# Substitutions in a nanobody against a Zavarzinia HTH protein

The target was an HTH cro/C1-type domain-containing protein from Zavarzinia.

Target sequence: MSAARALFAVVTALAQARLEKGLTLEAVASRVGVSAQALDQWERRQVMPRLENLFGWARALGMTIRVTSGEDQ

Starting nanobody, numbered sequentially along the chain: QVQLVESGGGPVEAGGSLRLSCAASGRTSSIYFMAWFRQAPGKEREFLSVLNWRDGSTSIADSVKGRFTMSRDPAKITVYLQMNGLKPEDTAVYYCAASPFFIIVDSSYSGQYEDWGQGTQVTVSS

Computed backbone of the complex, before any changes:
């Protein structure tokens, strides 16, 4: 549950960033190397991007994905 | 349910420095990232910095890189934003935020941060 919530928060942040930057689905999708339809499905949570495309999506927006370790000790 | 309390804001002359603090309490074991944002009047909230609570590493937004530094005191469960070379453009309400998610993006989207402080005003006069 927590991992799925975290992933959806990432997807939502990327979708919002595109809108805030005034970029079209076509422009961002071209930078990622996917169709605008695929990007639209990701933003609508209809299809989850493969992991490679998630990172490419963030890079296309000039953004960085950060990961941390779980509870240690 | 993490409570965040910012402090250290106030008036400052251009060129001056301030150190903001954000003390966390409550279910602090759920914190993976802590961040600073700011919001100037009539503008959207701006991401400034994020700290990975698990290893203490930080990242600073390019717009303030070289002037602002984020740090922490893990014993006090507190993060800091050291702001040097302040400009009138830095006038804003500064917010501390905490994320319970082990993965985030650097972005202006606040939904990655579930807990927020009430903000502290920084006013930089010329």
């Amino acid at each position: 549950m927590s991992a799925a919530r975290a992933l959806f928060a990432v997807v939502t942040a990327l979708a919002q960033a595109r809108l805030e930057k005034g970029l079209t689905l076509e422009a961002v999708a071209s930078r990622v190397g996917v169709s605008a339809q695929a990007l639209d499905q990701w933003e609508r949570r209809q299809v989850m991007p493969r992991l490679e495309n998630l990172f490419g999506w963030a890079r296309a927006l000039g953004m960085t994905i950060r990961v941390t370790s779980g509870e240690d000790q | 349910q993490v409570q965040l309390v910012e402090s250290g804001g106030g008036p400052v002359e251009a060129g001056g420095s301030l150190r903001l603090s954000c003390a966390a309490s409550g279910r602090t074991s759920s914190i993976y990232f802590m961040a600073w944002f700011r919001q100037a009047p009539g503008k959207e909230r701006e991401f400034l910095s994020v700290l990975n609570w698990r290893d203490g590493s930080t990242s600073i937004a390019d717009s303030v890189k070289g002037r602002f530094t984020m740090s922490r005191d893990p014993a006090k469960i507190t993060v800091y934003l050291q702001m040097n070379g302040l400009k009138p453009e830095d006038t804003a309400v500064y917010y501390c935020a905490a994320s319970p998610f082990f993965i985030i993006v650097d972005s202006s989207y606040s939904g990655q941060y579930e807990d927020w402080g009430q903000g502290t005003q920084v006013t930089v006069s010329s």

All structures and effects on binding were computed, not measured.

## Proline in place of Ser108

The first candidate put proline in place of the binder's Ser108, a CDR3 residue that hydrogen-bonded to target Glu20. According to the prediction, this made the binder far worse at holding the target. No reliable complex emerged, possibly because proline restricted the loop's backbone. The starting design remained the template, the best design so far and the basis for the next candidate.

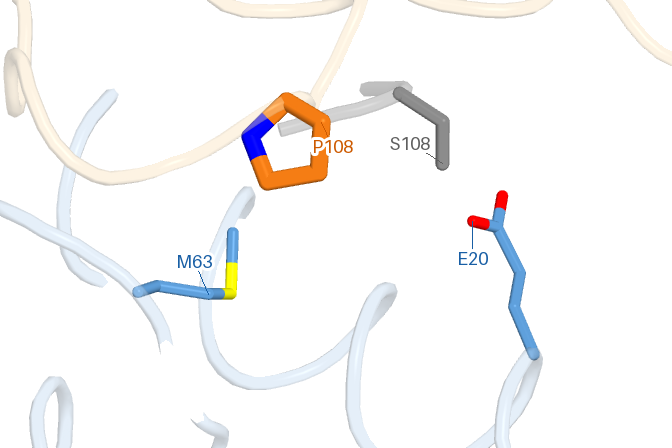
Proline in place of Ser108, overlaid on the template's pose near target Glu20 and Met63, with the old side chain gray, the new one orange and target residues blue. In every panel, a dashed line is a polar contact in that particular model; the description keeps to bonds found in a majority of the models.

## Asparagine in place of Arg54, methionine in place of Phe102

Arg54 in CDR2 rested against target Thr68. Phe102 in CDR3 touched target Ala3 and Ala6 and shared a backbone hydrogen bond with target Thr68. With both substitutions applied, binding was expected to weaken sharply. The binder's placement was uncertain, leaving no contacts to explain the loss.

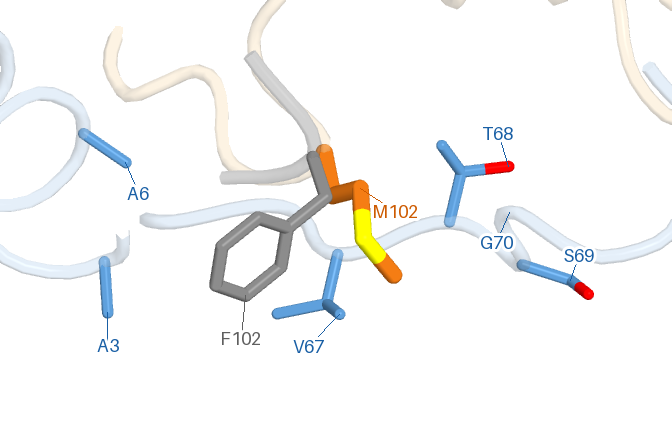
Methionine in place of Phe102, near target Ala3, Ala6 and Thr68.

## Tyrosine in place of Phe33, glutamine in place of Asn52

Phe33 in CDR1 lay against target Arg66 and Thr68, and Asn52 in CDR2 hydrogen-bonded to that threonine. The variant was modelled as a far worse binder than the template, with no dependable pose. Two larger side chains may have crowded the target's strand, though their effects could not be separated.

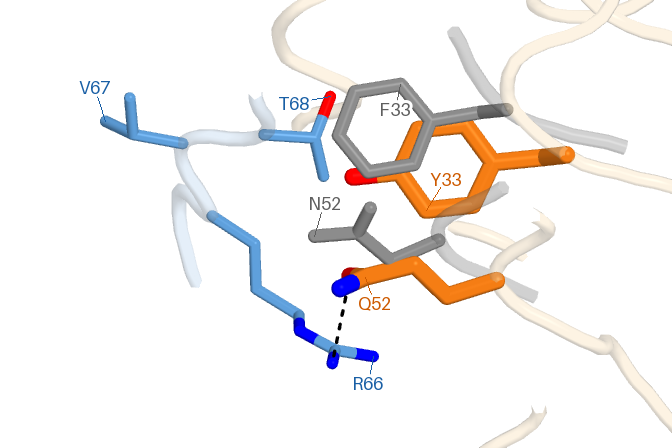
Tyrosine in place of Phe33 and glutamine in place of Asn52, beside target Arg66, Val67 and Thr68.

## Aspartate in place of Ser108

This candidate put an acid in place of Ser108, the hydrogen-bond partner of target Glu20. The prediction made it better at holding the target, and it became the template.

Asp108 set a negative charge near target Glu20, which is normally unfavorable and did not explain the gain. Elsewhere in CDR3, Phe101 reached target Met1 and Ile103 reached target Leu7, so improved packing of the loop may have outweighed the repulsion.

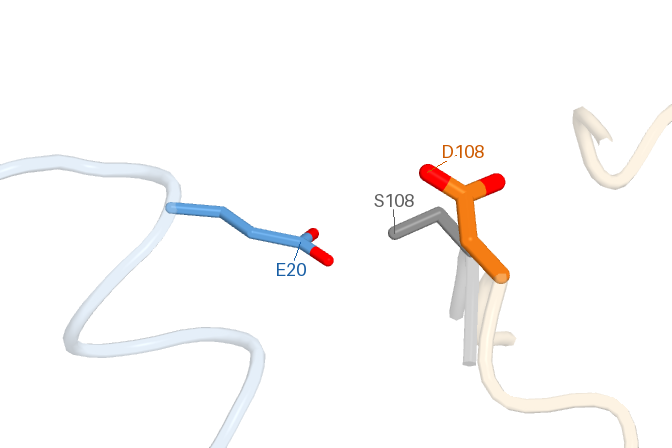
Aspartate in place of Ser108, beside target Glu20.

## Tryptophan in place of Val50, valine in place of Tyr109

Val50 in CDR2 touched target Arg66, while Tyr109 in CDR3 lay along the target's helix at Ala9, Thr12, Ala13 and Gln16. With these substitutions, binding was expected to fall steeply. No convincing complex formed. Tryptophan may have been too bulky, or valine too short to cover the helix.

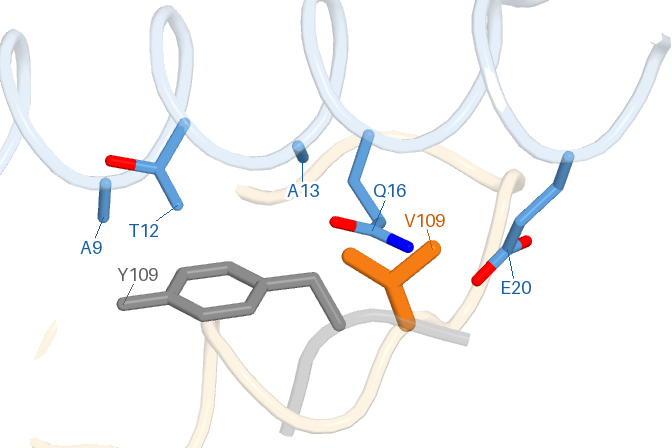
Valine in place of Tyr109, near target Ala9, Thr12, Ala13 and Gln16.

## Tryptophan in place of Tyr32, histidine in place of Asn52

Both original residues met target Thr68, Tyr32 of CDR1 through packing and Asn52 through a hydrogen bond. The variant was predicted to bind far worse than the template. It could not be placed reliably, perhaps because the new rings fitted poorly around that threonine.

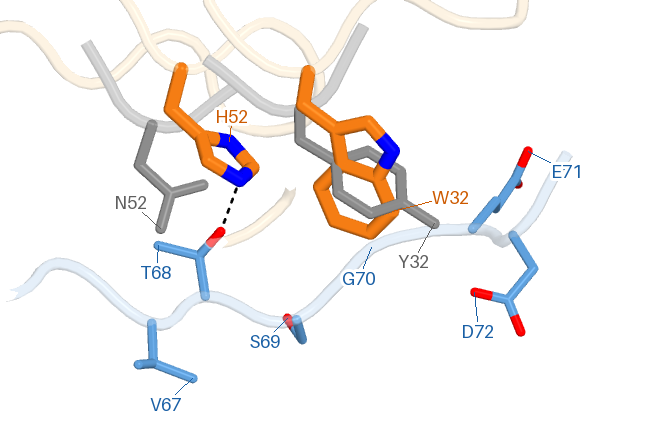
Tryptophan in place of Tyr32 and histidine in place of Asn52, alongside target Val67 through Asp72.

## Asparagine in place of Arg54, methionine in place of Phe102, with Asp108 present

This pair returned on the template carrying Asp108. Here Arg54 touched target Thr68 and hydrogen-bonded to the backbone of target Ser69, while Phe102 had its original contacts. According to the prediction, the pair improved the binder's hold, and both substitutions were carried forward.

Asn54 only grazed the target. Met102 kept the backbone bond to target Thr68 and packed against that residue instead of the helix, while Ile103 lost target Val10. Flexible methionine may have suited the strand, but the contacts did not clearly explain the reversal. The same substitutions had fared very differently on templates just one residue apart.

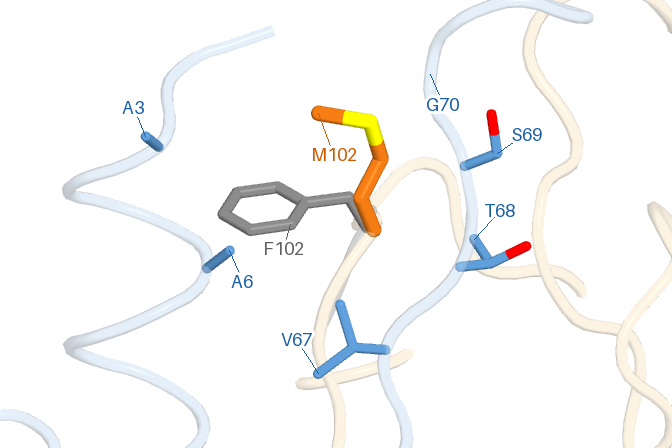
Methionine in place of Phe102, among target Ala3, Ala6, Thr68 and Ser69.

## Alanine in place of Ser29, phenylalanine in place of Tyr109

Ser29 in CDR1 brushed target Gln73, and Tyr109 spanned the target's helix from Ala9 to Gln16. With both replaced, binding was expected to weaken greatly. Ala29 made a backbone hydrogen bond to target Gln73, but Phe109 kept only target Thr12 and Ala13, and the binder's Gln112 lost target Ala9. Reduced coverage of the helix was a plausible cause.

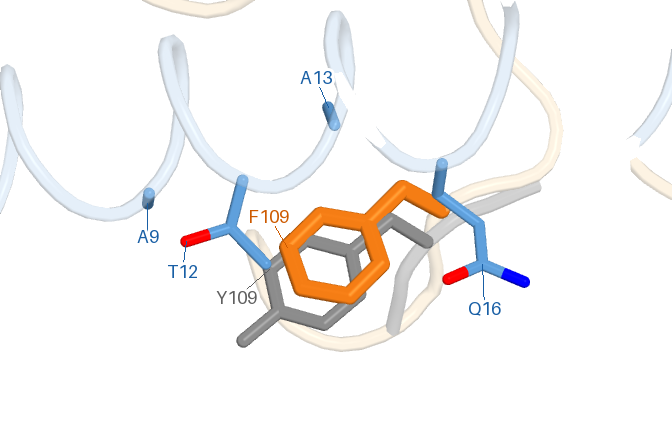
Phenylalanine in place of Tyr109, facing target Ala9, Thr12, Ala13 and Gln16.

## Leucine in place of Phe33, arginine in place of Asp106

Phe33 contacted target Arg66 and Thr68. Asp106 in CDR3 formed a salt bridge with that arginine and a backbone hydrogen bond with target Thr64. The variant was computed to be a far worse binder than the template and had no trustworthy pose. Reversing the charge probably turned attraction into repulsion, although losing the aromatic ring may also have mattered.

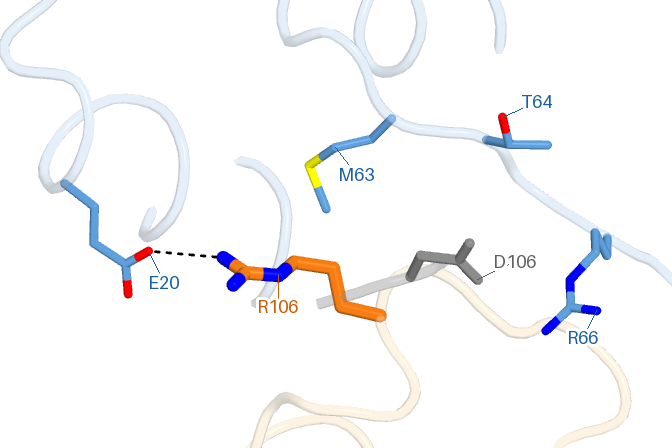
Arginine in place of Asp106, near target Thr64 and Arg66.

## Lysine in place of Ser29, glutamine in place of Asn52

Ser29 scarcely reached target Gln73, and Asn52 hydrogen-bonded to target Thr68. In the prediction, these substitutions made the binder better at holding the target, and the candidate became the template.

Lys29 stayed at the margin. Gln52 packed against target Thr68, Asn54 took over hydrogen bonding to it, and Met102 gained target Ser69. This rearrangement may have supplied the benefit, though neither substitution was tested alone. Glutamine's earlier failure had come with a different partner and template.

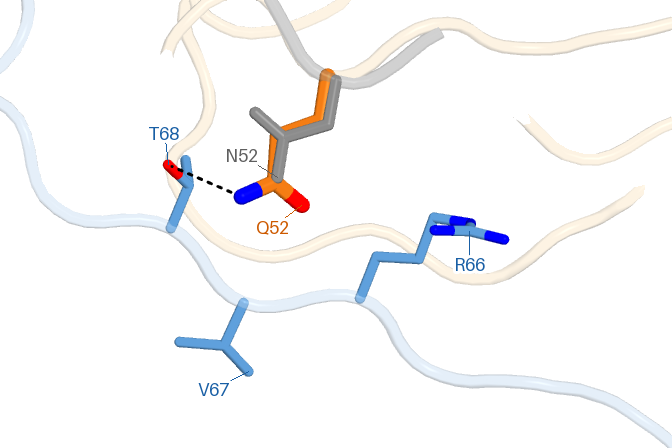
Glutamine in place of Asn52, beside target Arg66, Val67 and Thr68.

## Leucine in place of Phe101, lysine in place of Ile103

Phe101 covered target Met1, Arg5, Ala6 and Ala9. Ile103 sat between helix and strand, against target Ala6, Leu7, Ile65 and Val67. With both changed, binding was expected to be much weaker. The model found no secure arrangement, plausibly because burying a charged lysine among nonpolar residues is costly.

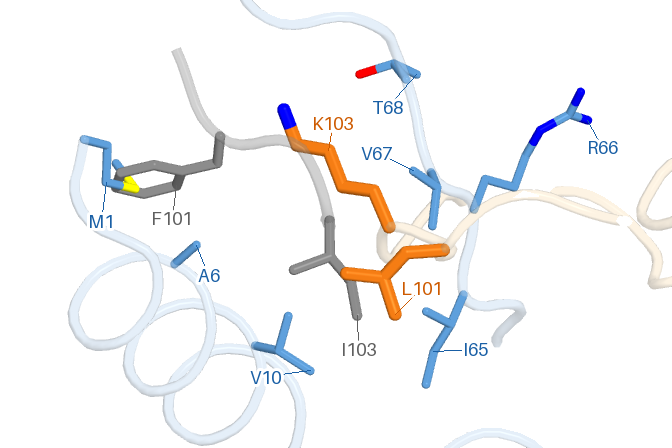
Lysine in place of Ile103 and leucine in place of Phe101, near target Met1, Ala6, Ile65 and Val67.

## Glycine in place of Gln52, methionine in place of Phe101

Gln52 leaned on target Thr68, and Phe101 covered the start of the target chain. The variant was a worse predicted binder than the template. Gly52 made no lasting contact, and Met101 kept target Ala6 and Ala9 but lost target Met1 and Arg5. Asn54's hydrogen bond moved from target Thr68 to the backbone of target Ser69. Phe33 gained target Val67, apparently too little to offset the lost packing.

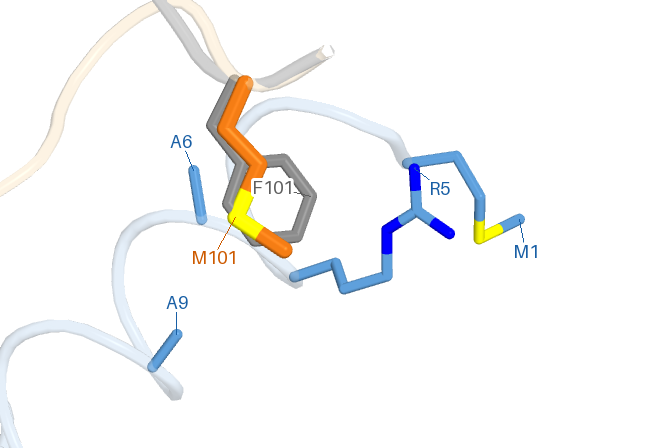
Methionine in place of Phe101, beside target Met1, Arg5, Ala6 and Ala9.

## Aspartate in place of Tyr32, lysine in place of Ser57

Tyr32 now lay against target Thr68, Gly70 and Gln73, whereas Ser57 in CDR2 had no consistent contact. According to the prediction, the substitutions left the binder far worse at holding the target. Its position was unresolved. A small, charged aspartate probably could not replace the broad face of tyrosine.

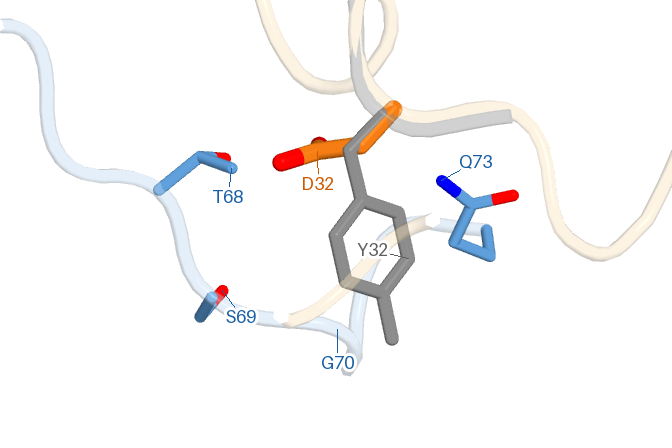
Aspartate in place of Tyr32, overlaid on the template's pose near target Thr68, Gly70 and Gln73.

## Glutamine in place of Tyr32, tyrosine in place of Gly111

Tyr32 bridged target Thr68 and the tail beyond it, while Gly111 in CDR3 skimmed target Ala9. With these substitutions, binding was expected to drop sharply. Gln32 retained only target Thr68. Tyr111 reached target Thr12 and Ala13, but Tyr109 lost target Ala9 and the binder's Val105 lost target Val10. The added ring may have disturbed its neighbors, compounding the loss at the tail.

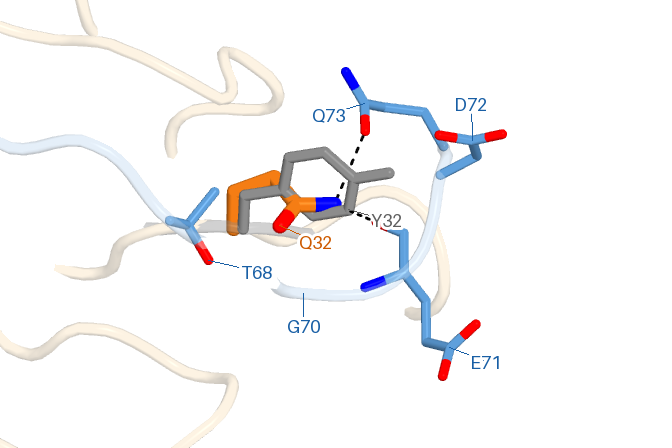
Glutamine in place of Tyr32, near target Thr68, Gly70 and Gln73.

## Glycine in place of Ser59, leucine in place of Ile104

Ser59 in CDR2 and Ile104 in CDR3 both hydrogen-bonded to target Arg66, the latter backbone to backbone. The variant was modelled as a far worse binder than the template, without a settled pose. Glycine removed a hydroxyl, and leucine favors an extended strand less than isoleucine does, so either could have loosened the hold on that arginine.

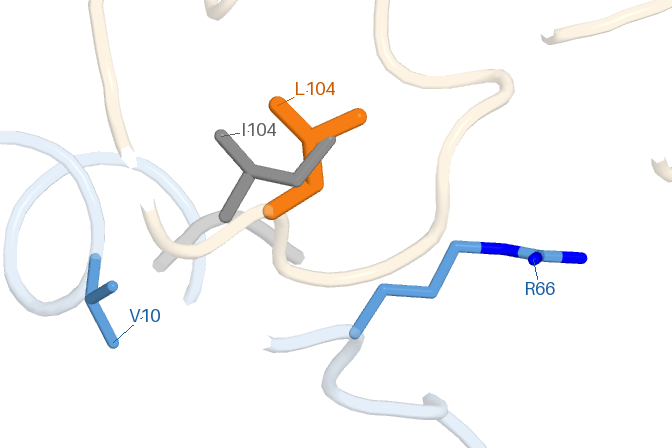
Leucine in place of Ile104, with target Val10 and Arg66.

## Leucine in place of both Phe101 and Ile103

Phe101 rested on the target's first helix, and Ile103 reached between that helix and the strand. The prediction made this candidate far worse at holding the target and gave no reliable complex. Both positions stayed hydrophobic, suggesting that shape also mattered at one or both.

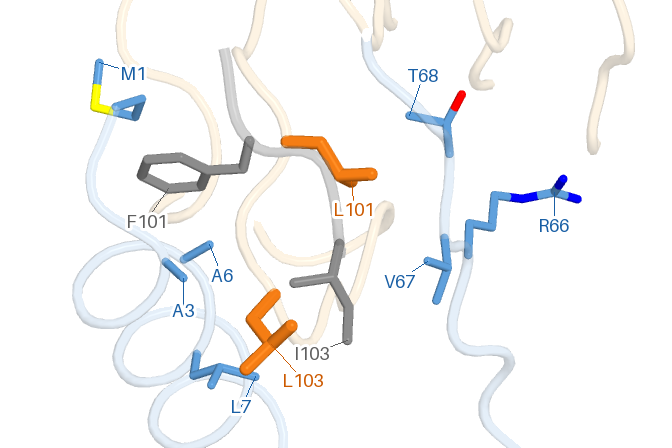
Leucine in place of Ile103 and Phe101, overlaid on the template's pose near target Met1, Ala6, Leu7 and Val67.

## Leucine in place of Gln52, lysine in place of Asn54

Gln52 packed against target Thr68, and Asn54 hydrogen-bonded to it. With both amides replaced, binding was expected to weaken greatly. No clear pose emerged, perhaps because the polar fit around the threonine was disrupted.

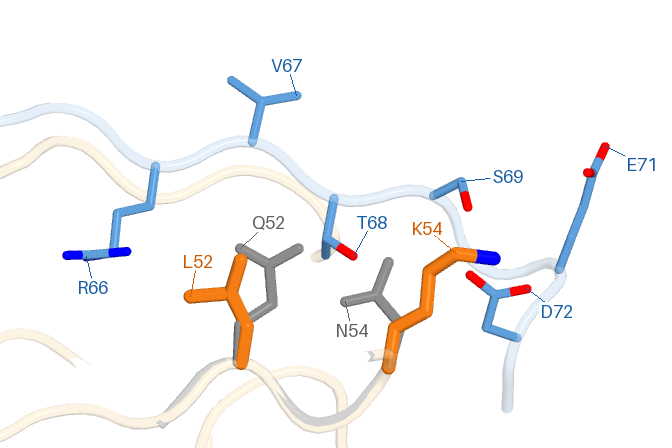
Lysine in place of Asn54 and leucine in place of Gln52, overlaid on the template's pose near target Thr68, Ser69 and Asp72.

## Serine in place of Ile31

Ile31 in CDR1 had no stable contact with the target. The serine variant was predicted to bind worse than the template. Ser31 made no stable contact either, but Met102 lost target Ser69, hinting that isoleucine had supported the binding loops indirectly.

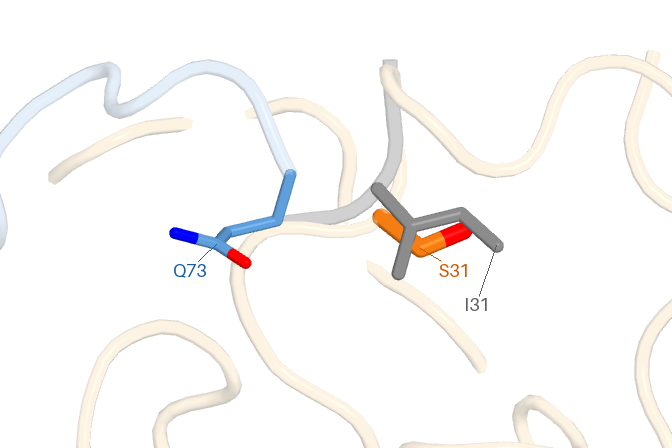
Serine in place of Ile31, with target Gln73.

## Aspartate in place of Pro100

Pro100 in CDR3 touched target Met1. According to the prediction, aspartate made the binder worse at holding the target. Asp100 did not keep that contact. Although Asp106 gained packing against target Thr64, Val50 lost target Arg66, Met102 lost target Ser69 and Gln112 lost target Ala9. Proline's rigidity may have helped position the loop.

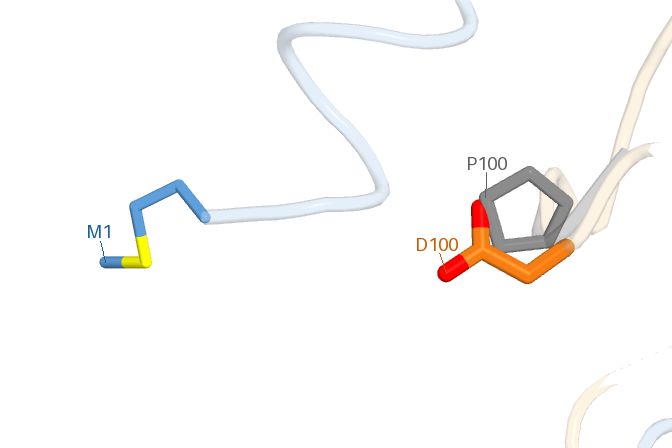
Aspartate in place of Pro100, with target Met1.

## The resulting design

The best design carried lysine in place of Ser29, glutamine in place of Asn52, asparagine in place of Arg54, methionine in place of Phe102 and aspartate in place of Ser108. It was predicted to bind far better than the starting nanobody, with a confidently modelled interface.

Final sequence: QVQLVESGGGPVEAGGSLRLSCAASGRTKSIYFMAWFRQAPGKEREFLSVLQWNDGSTSIADSVKGRFTMSRDPAKITVYLQMNGLKPEDTAVYYCAASPFMIIVDSDYSGQYEDWGQGTQVTVSS

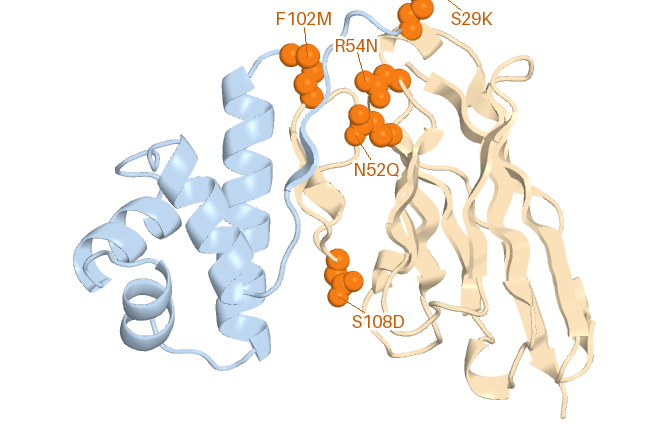
The whole final complex, with the target pale blue, the binder pale orange and side chains that differ from the start as orange spheres.

## What this target wants from a binder

The predictions favored a CDR3 that paired with the target's strand, through backbone bonds from Met102, Ile104 and Asp106 to target Thr68, Arg66 and Thr64. Aromatic Phe101 and Tyr109 covered the neighboring helix, while branched, nonpolar Ile103 and Val105 fitted between helix and strand. Acidic Asp106 and Glu114 formed salt bridges with target Arg66 and Arg5.

Around target Thr68, the favored binder offered rings at Tyr32 and Phe33 and amides at Gln52 and Asn54, with Val50 and Ser59 meeting target Arg66. Asp108 was favored too, although both it and the binder's framework Glu44 lay near the like charge of target Glu20.

The predictions argued against proline at binder position 108, serine at 31 and aspartate at 100. On the less direct evidence of paired substitutions, they also discouraged replacing Tyr32, Phe33, Phe101, Ile103 or Tyr109, even conservatively, and reversing the charge of Asp106. These preferences could depend on the template, since one rejected pair became favorable after a single change elsewhere.